Shaping a minibinder against the FMN reductase RutF

The target is the FMN reductase (NADH) RutF from Methanomassiliicoccales, possibly one domain of it: MIDRRALHELTYGMYIIGAAEGGADNGQVSNTLFQVASEPTLVSVCINKVNRTHGMIKRSGAFAVSVLSKTAPMSLINLFGFHHGFDVEKFKEIPHRSADNGAPMVLSHTLAYIEVSVMSSLDAVTHTIFLGQVTSAGMLQEGEPMTYEFYRTVLKGHTPVTAPTFRPQERPPEIKG

The starting binder has 77 residues: GLLSEEELDEAFHDPEFDFLGADYDMNTREGIEAFNESPEMEQFANALGLTEEQKEQFKAFVLEEMLEFNAAVKAEQ

Here is the predicted structure of the unmutated complex.
């Protein structure tokens, strides 16, 4: 038995994952980026196999991470999280550049960039976990990082969609028989 | 049976559901409907163990919530 509310207690950041292939760019919001090791500097990202970005990373062996600031507006998140369109169109709307590995990075409302070369991957049934070595990283803007918690409770809290906040489990009385 | 409003909200705000529609035009009704019929949606609904009736209920909830979200985003601009 899995109470999915327990899984909702996990904490995540908020990132834009960029990939490029054959002159085409794509980017998607992700909250599943995680630093795995510091020496060598390794990160992982978990991408659904049905996402366009998945195939691009798998074939190119590369991606870029844009670390979102808390200042990121919902329109930026909407563009990369909820918008279907040509990848060039997404990036033409905002400040961006190509990483040395060819993957696009977002330069608006981002604190840092991380360029990643894929080392290996793990099949997670519906997803692939891409393990990669950080080949370059740098600071862009000062600020506080956007967390998934901030996105869920503050930014989504401005919509009619009611995000469940913490819901304490009702504890049975500690009555001893 | 049908999902409660709380269960619908929990599914809609599940971290695995958020941004699942990244390759669909979620800014239009047609795009949301295409996402609702997508392999991504089916995969998620099956992971939650939803019945076919509950899947249709959740898809209708998703459509309404995304239309409201889109309106709020537009008003912010």
């Amino acid at each position: 038995m899995i109470d999915r509310r327990a899984l909702h207690e996990l904490t995540y950041g908020m990132y834009i994952i960029g990939a490029a292939e054959g002159g085409a760019d794509n980017g998607q919001v992700s909250n599943t980026l995680f630093q795995v090791a510091s020496e060598p500097t390794l990160v992982s990202v978990c991408i659904n196999k049905v996402n366009r970005t998945h195939g691009m990373i798998k074939r190119s062996g590369a991606f870029a991470v844009s670390v979102l600031s808390k200042t990121a507006p919902m329109s930026l998140i909407n563009l990369f999280g909820f918008h279907h369109g040509f990848d060039v169109e997404k990036f033409k709307e905002i400040p961006h550049r190509s990483a040395d590995n060819g993957a696009p990075m977002v330069l608006s409302h981002t604190l840092a960039y991380i360029e990643v070369s894929v080392m290996s991957s793990l099949d997670a049934v519906t997803h692939t976990i891409f393990l990669g070595q950080v080949t370059s990283a740098g600071m862009l803007q000062e600020g506080e990082p956007m967390t998934y918690e901030f996105y869920r409770t503050v930014l989504k809290g401005h919509t009619p969609v009611t995000a469940p906040t913490f819901r304490p489990q009702e504890r049975p009385p500690e009555i001893k028989g | 049976g049908l999902l409660s409003e709380e269960e619908l909200d929990e599914a809609f705000h599940d971290p695995e559901f958020d941004f699942l529609g990244a390759d669909y035009d979620m800014n239009t009704r047609e795009g949301i409907e295409a996402f609702n019929e997508s392999p991504e949606m089916e995969q998620f609904a099956n992971a939650l163990g939803l019945t076919e009736e509950q899947k249709e209920q959740f898809k209708a909830f998703v459509l309404e919530e995304m239309l409201e979200f889109n309106a709020a985003v537009k008003a912010e601009q």

The site includes the target's helical residues Arg4, His8, Tyr148 and Lys156, the stretch from Asn48 to Arg52, and a loop bearing Phe82 and His84. All structures and outcomes here are computed, so any binding effect is a prediction that may be mistaken. Each design is compared with the incumbent, the best so far.

With H13F, Y24F, E40H and L48R, the first design scores above the start and becomes the incumbent. In a shifted pose, binder Phe13 lies against target Arg152, Leu155 and Lys156. The binder's His40 keeps the old contact with target Val50 and adds a hydrogen bond to Asn51. Position 24 retains its backbone bond to target His84, while binder Arg48 only grazes the target. No single substitution can take the credit.

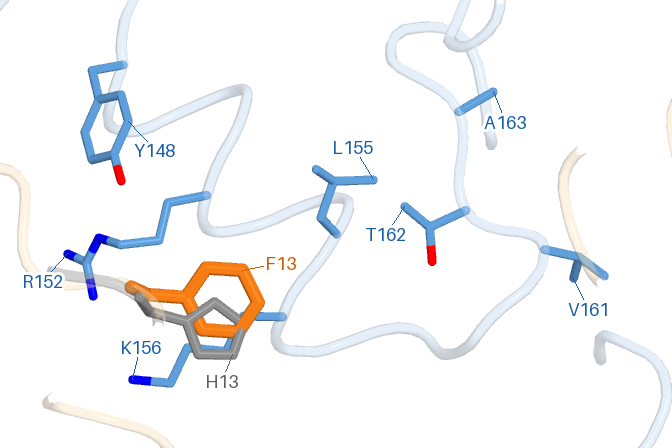
H13F, with the old side chain gray, the new one orange, and target residues including Arg152, Leu155 and Lys156 blue. These views use one predicted model apiece and draw its polar contacts as dashes; the text counts only contacts that most of the models share.

F19I, P39K, Q43E and A71Y together are predicted to bind far worse. No reliable pose emerges. In the incumbent, binder Phe19 rests on target Phe82, binder Pro39 on target Val50, and binder Gln43 hydrogen-bonds to target Asn48, so several losses could be responsible.

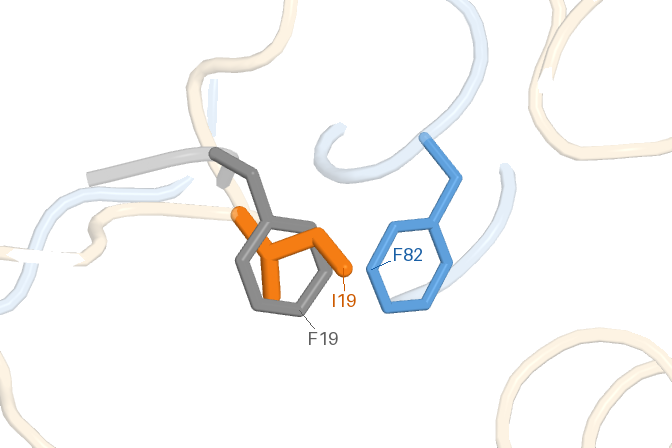
F19I beside target Phe82.

Reverting two positions with F13H and H40E scores far below the incumbent, leaving the pose uncertain. The pair removes the phenyl ring by target Leu155 and the histidine that bonds to target Asn51; either or both may matter here.

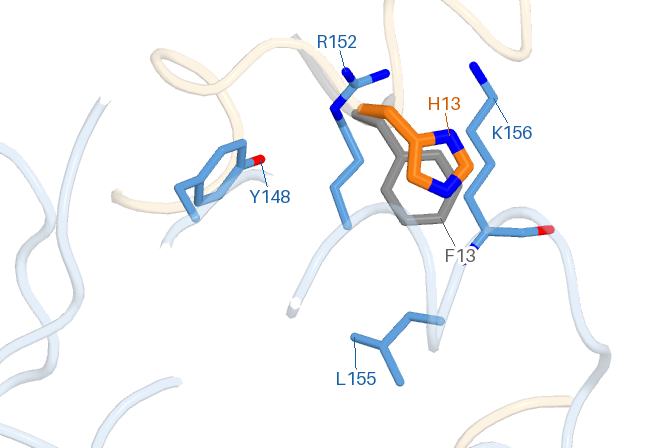
F13H overlaid on the incumbent's pose, near target Tyr148, Arg152, Leu155 and Lys156.

Under F24L and E76F, the modelled interaction gets weaker. The pose moves, binder Leu24 lacks the backbone bond to target His84, and binder Phe76, in helix 4, loses the glutamate's contact with target Met74. A leucine has the same backbone atoms, so the missing bond probably reflects a repositioned loop.

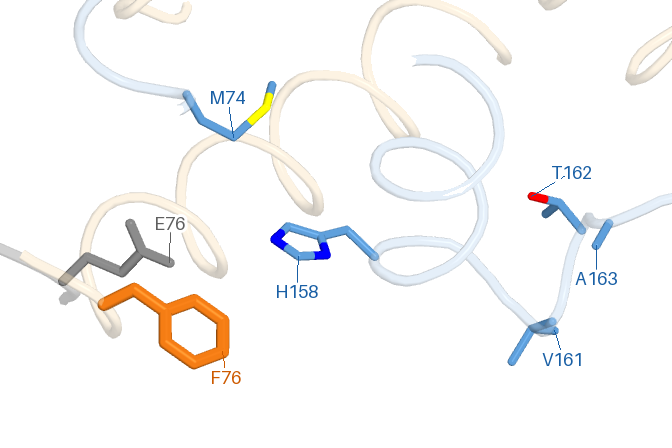
E76F near target Met74 and His158.

D9S with Q77M leaves the score about level, and the incumbent stays. Binder Ser9 replaces a salt bridge to target Lys156 with a hydrogen bond, while the terminal Met77 settles against target Ser75.

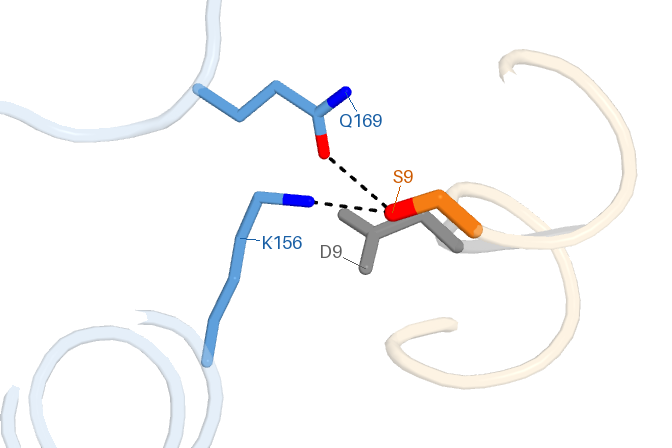
D9S near target Lys156 and Gln169.

The design with L20M and E68K is superior by the score and takes over. In the binder's loop after helix 1, Leu20 touches target Val29, Phe82 and Tyr151; methionine keeps these and also reaches Met14 and Tyr148. Its longer, flexible chain plausibly fills this hydrophobic hollow better. Binder Lys68 only brushes target Pro160, where the glutamate packed.

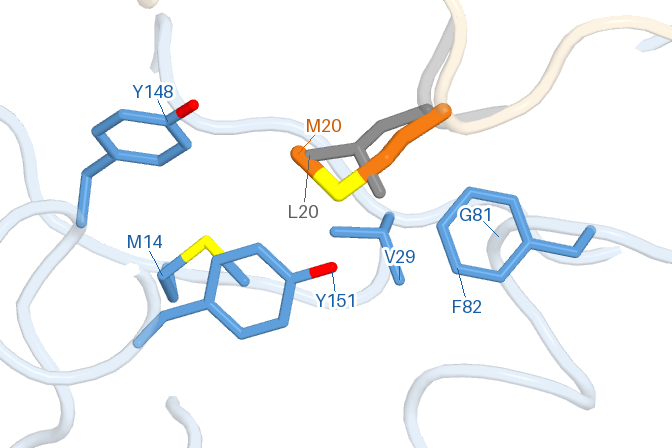
L20M among target Met14, Val29, Phe82, Tyr148 and Tyr151.

F13W, P15I, E16L and E76L make little predicted difference and are dropped. Binder Trp13 covers the same side chains as phenylalanine, and binder Leu16 trades a salt bridge with target Arg4 for packing on Phe82. Positions 15 and 76 lose their contacts as the pose shifts, so gains and losses may cancel.

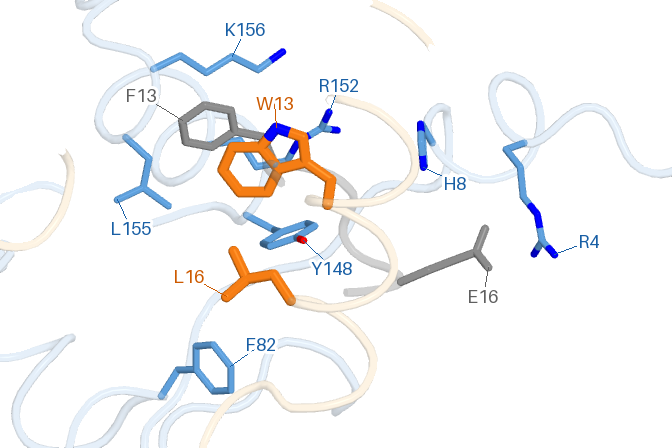
F13W and E16L with target Arg4, Phe82, Arg152, Leu155 and Lys156.

P15M plus A22S is expected to help, and both are kept. Binder Met15 gives up the proline's packing on target Tyr12 and Tyr148, and binder Ser22, like alanine, only skims target Asn51. These contacts do not explain the gain. The pose does change, moving binder Phe13 from target Leu155 and Lys156 onto His8 and Tyr148.

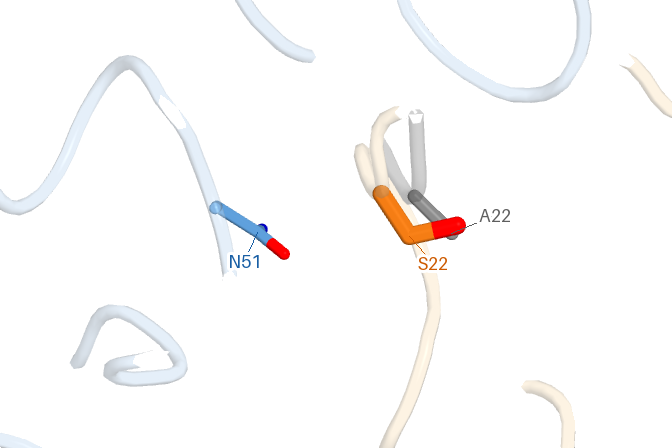
A22S beside target Asn51.

Combining D25S and K68E scores about the same, so neither is adopted. Binder Ser25 gains a backbone bond to target His84, while binder Gly21 loses one to target Gly81. Position 68 makes no lasting contact with either charge, hinting that Met20 drove the earlier gain.

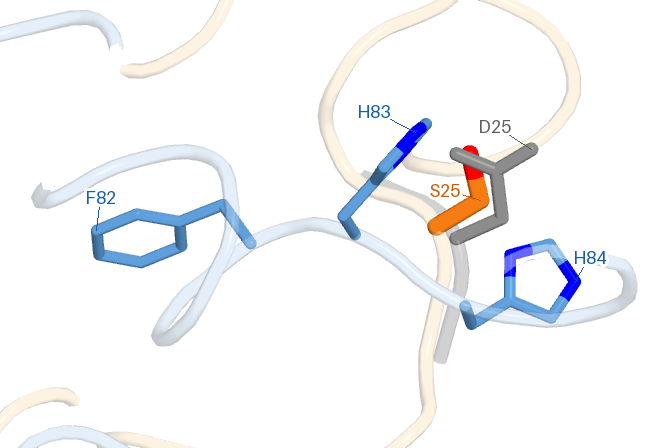
D25S near target Phe82, His83 and His84.

E10Q, F13L, D18N and G21N yield a design that is far inferior by the score. Positions 10 and 18 hold their contacts, but binder Leu13 no longer reaches target Tyr148. Binder Asn21 bonds to the backbone of target Phe80 and Gly81 at the cost of glycine's backbone-to-backbone bond. A side chain may strain this loop, though the contacts alone do not account for so large a drop.

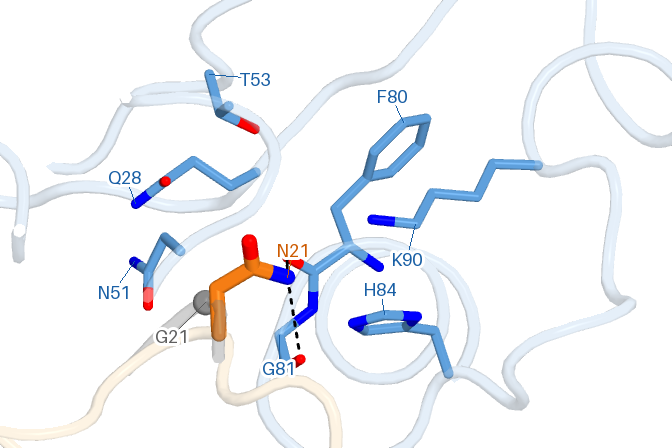
G21N near target Gln28, Asn51, Phe80 and Gly81.

With F13D, D18Y, E65S and F69L, predicted binding is essentially unchanged, and the incumbent remains. Binder Asp13 forms a salt bridge with target Arg152, and binder Tyr18 adds packing on target Thr126 and His127. In helix 4, Ser65 loses a hydrogen bond to target His158, and Leu69 keeps target Met74 and gains His83 but leaves Asn78, Phe82 and Lys156.

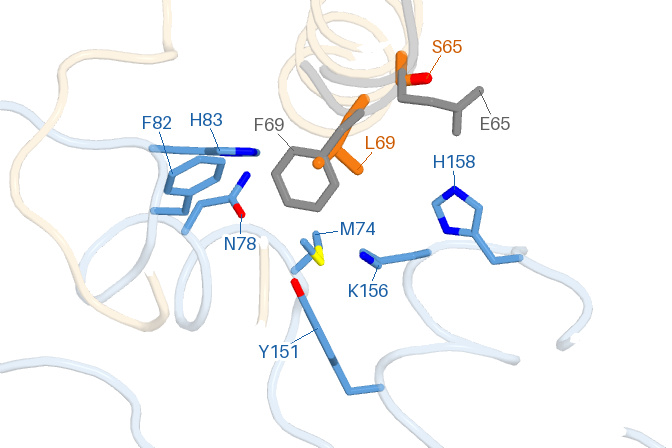
F69L and E65S with target Met74, Asn78, Phe82, His83 and His158.

S4T, F13H, N27L and A47W are predicted to bind better, giving a new incumbent. Binder His13 both packs against and hydrogen-bonds to target His8 and Arg152. Histidine was part of an earlier large loss, but position 13 now has different neighbors and His40 is retained, so context probably matters. Binder Leu27 exchanges hydrogen bonds for packing on target His83 and His84, while Thr4 and Trp47 make little or no contact.

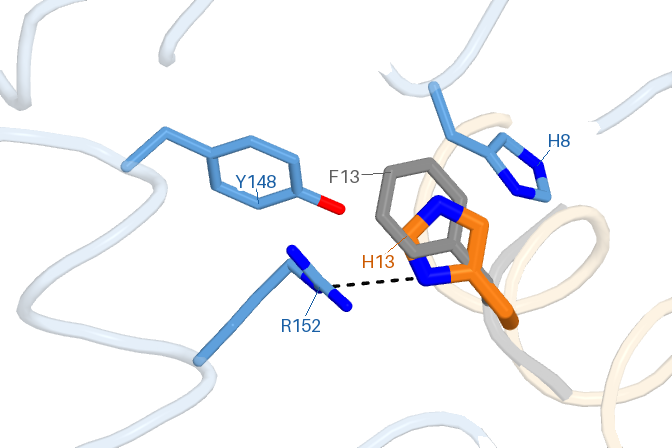
F13H with target His8, Tyr148 and Arg152.

The modelled interaction gets much weaker with F17W, D23E, F24L and F69L. Binder Glu23 keeps the salt bridge to target Lys90 but leaves Phe86. The binder's Trp17 loses target Tyr148, its Leu24 loses firm packing on Val50 and Phe82, and its Leu69 loses His83. Leu24 has now appeared in two losing designs, suggesting a preference for the ring.

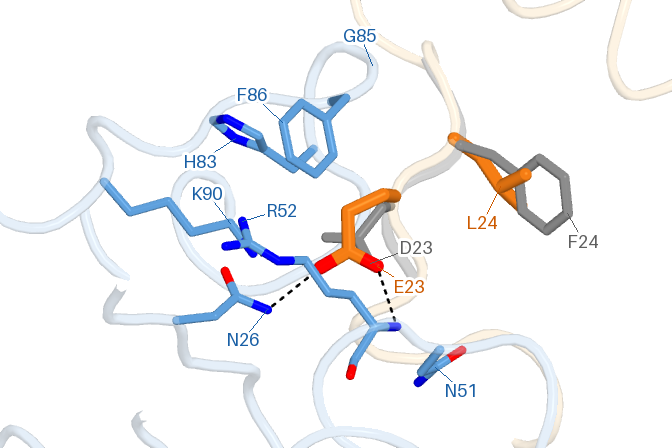
D23E and F24L near target Asn26, Arg52, His83, Phe86 and Lys90.

F17M, F19R, S22G and H40Y score well below the incumbent, a large loss. As the pose shifts, binder Arg19 gives up packing on target Val50 and Phe82, nonpolar partners poorly suited to a charge. Binder Gly22 cannot make serine's hydrogen bond to target Asn51, and binder Tyr40 leaves Val50. At position 17, methionine swaps target Thr32 for Asn31.

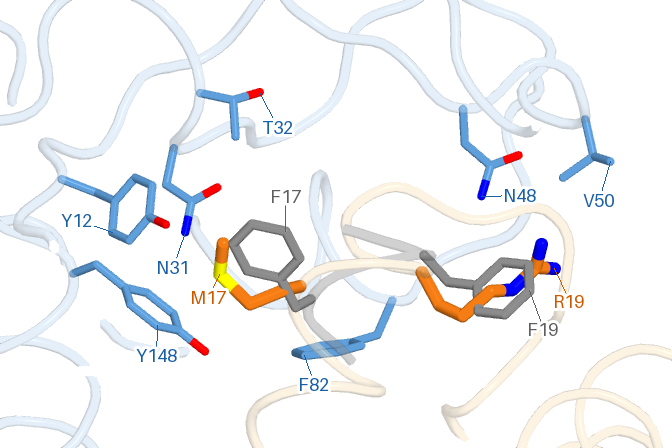
F17M and F19R with target Tyr12, Asn31, Thr32, Val50, Phe82 and Tyr148.

E6L with F69Y is expected to hurt. Position 6 has no stable contact before or after. Binder Tyr69 stays on target Met74 but moves from His83 to Asn78, and binder Phe19 and Phe35 both lose target Phe82. The added hydroxyl may unsettle this aromatic cluster.

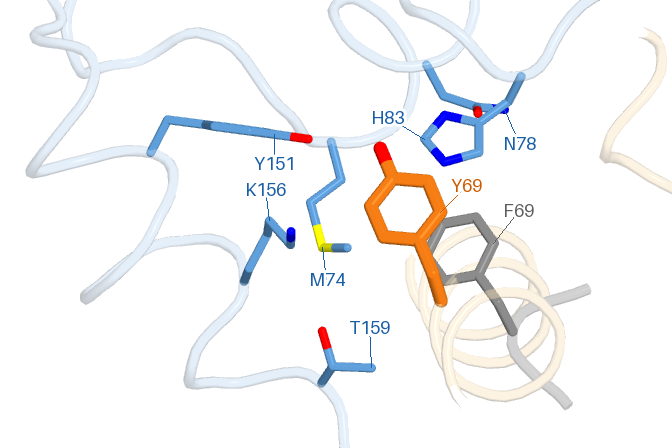
F69Y near target Met74, Asn78 and His83.

M20L and S22A together are predicted to bind far worse. Binder Leu20 still touches target Val29 and Asn31, but loses Ser30, Tyr148 and the backbone bonds to Gln28 and Asn51. Binder Ala22 has no hydroxyl for Asn51. This agrees with the earlier gains involving Met20 and Ser22, without separating their effects.

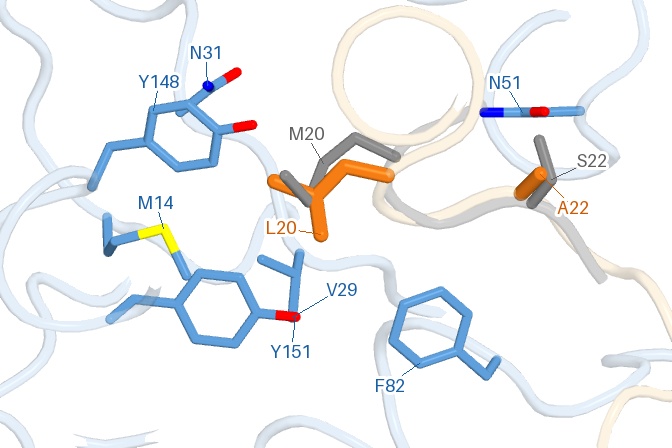
M20L and S22A with target Val29, Asn31, Asn51, Phe82 and Tyr148.

The best design is the one that added S4T, F13H, N27L and A47W, and it scores far above the start with a confidently predicted interface: GLLTEEELDEAFHDMEFDFMGSDFDMLTREGIEAFNESPHMEQFANWRGLTEEQKEQFKAFVLEEMLKFNAAVKAEQ

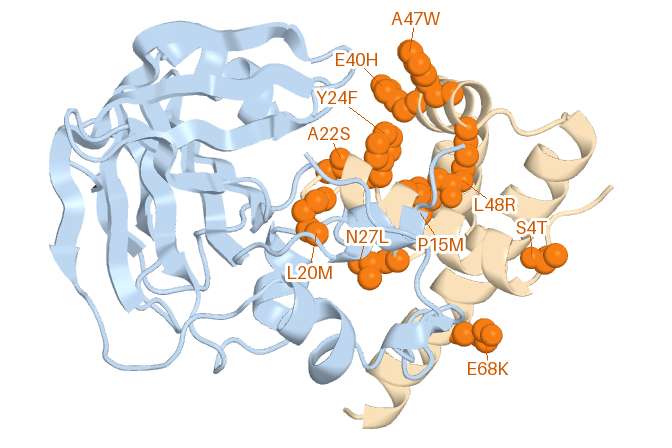
The final complex, target pale blue and binder pale orange, with side chains that differ from the start as orange spheres.

The predictions favor an interface carried by the end of the binder's first helix and the following loop. They favor methionine at 20, reaching target Val29 and Tyr148, serine at 22 for Asn51, and aspartate at 23 for Arg52 and Lys90. Binder phenylalanines suit 19 and 24, against target Val50 and Phe82, as well as 17, by Tyr12 and Tyr148, and 69, by Met74 and His83. Histidine fits at 40, beside target Val50, and in the final pose at 13, between His8 and Arg152, although 13 tolerates varied side chains.

The changes to avoid, by these predictions, are leucine at 20 or 24, isoleucine or arginine at 19, asparagine in place of Gly21, loss of the hydroxyl at 22, and tyrosine at 69. Each was tested alongside other substitutions, so these preferences remain inferences.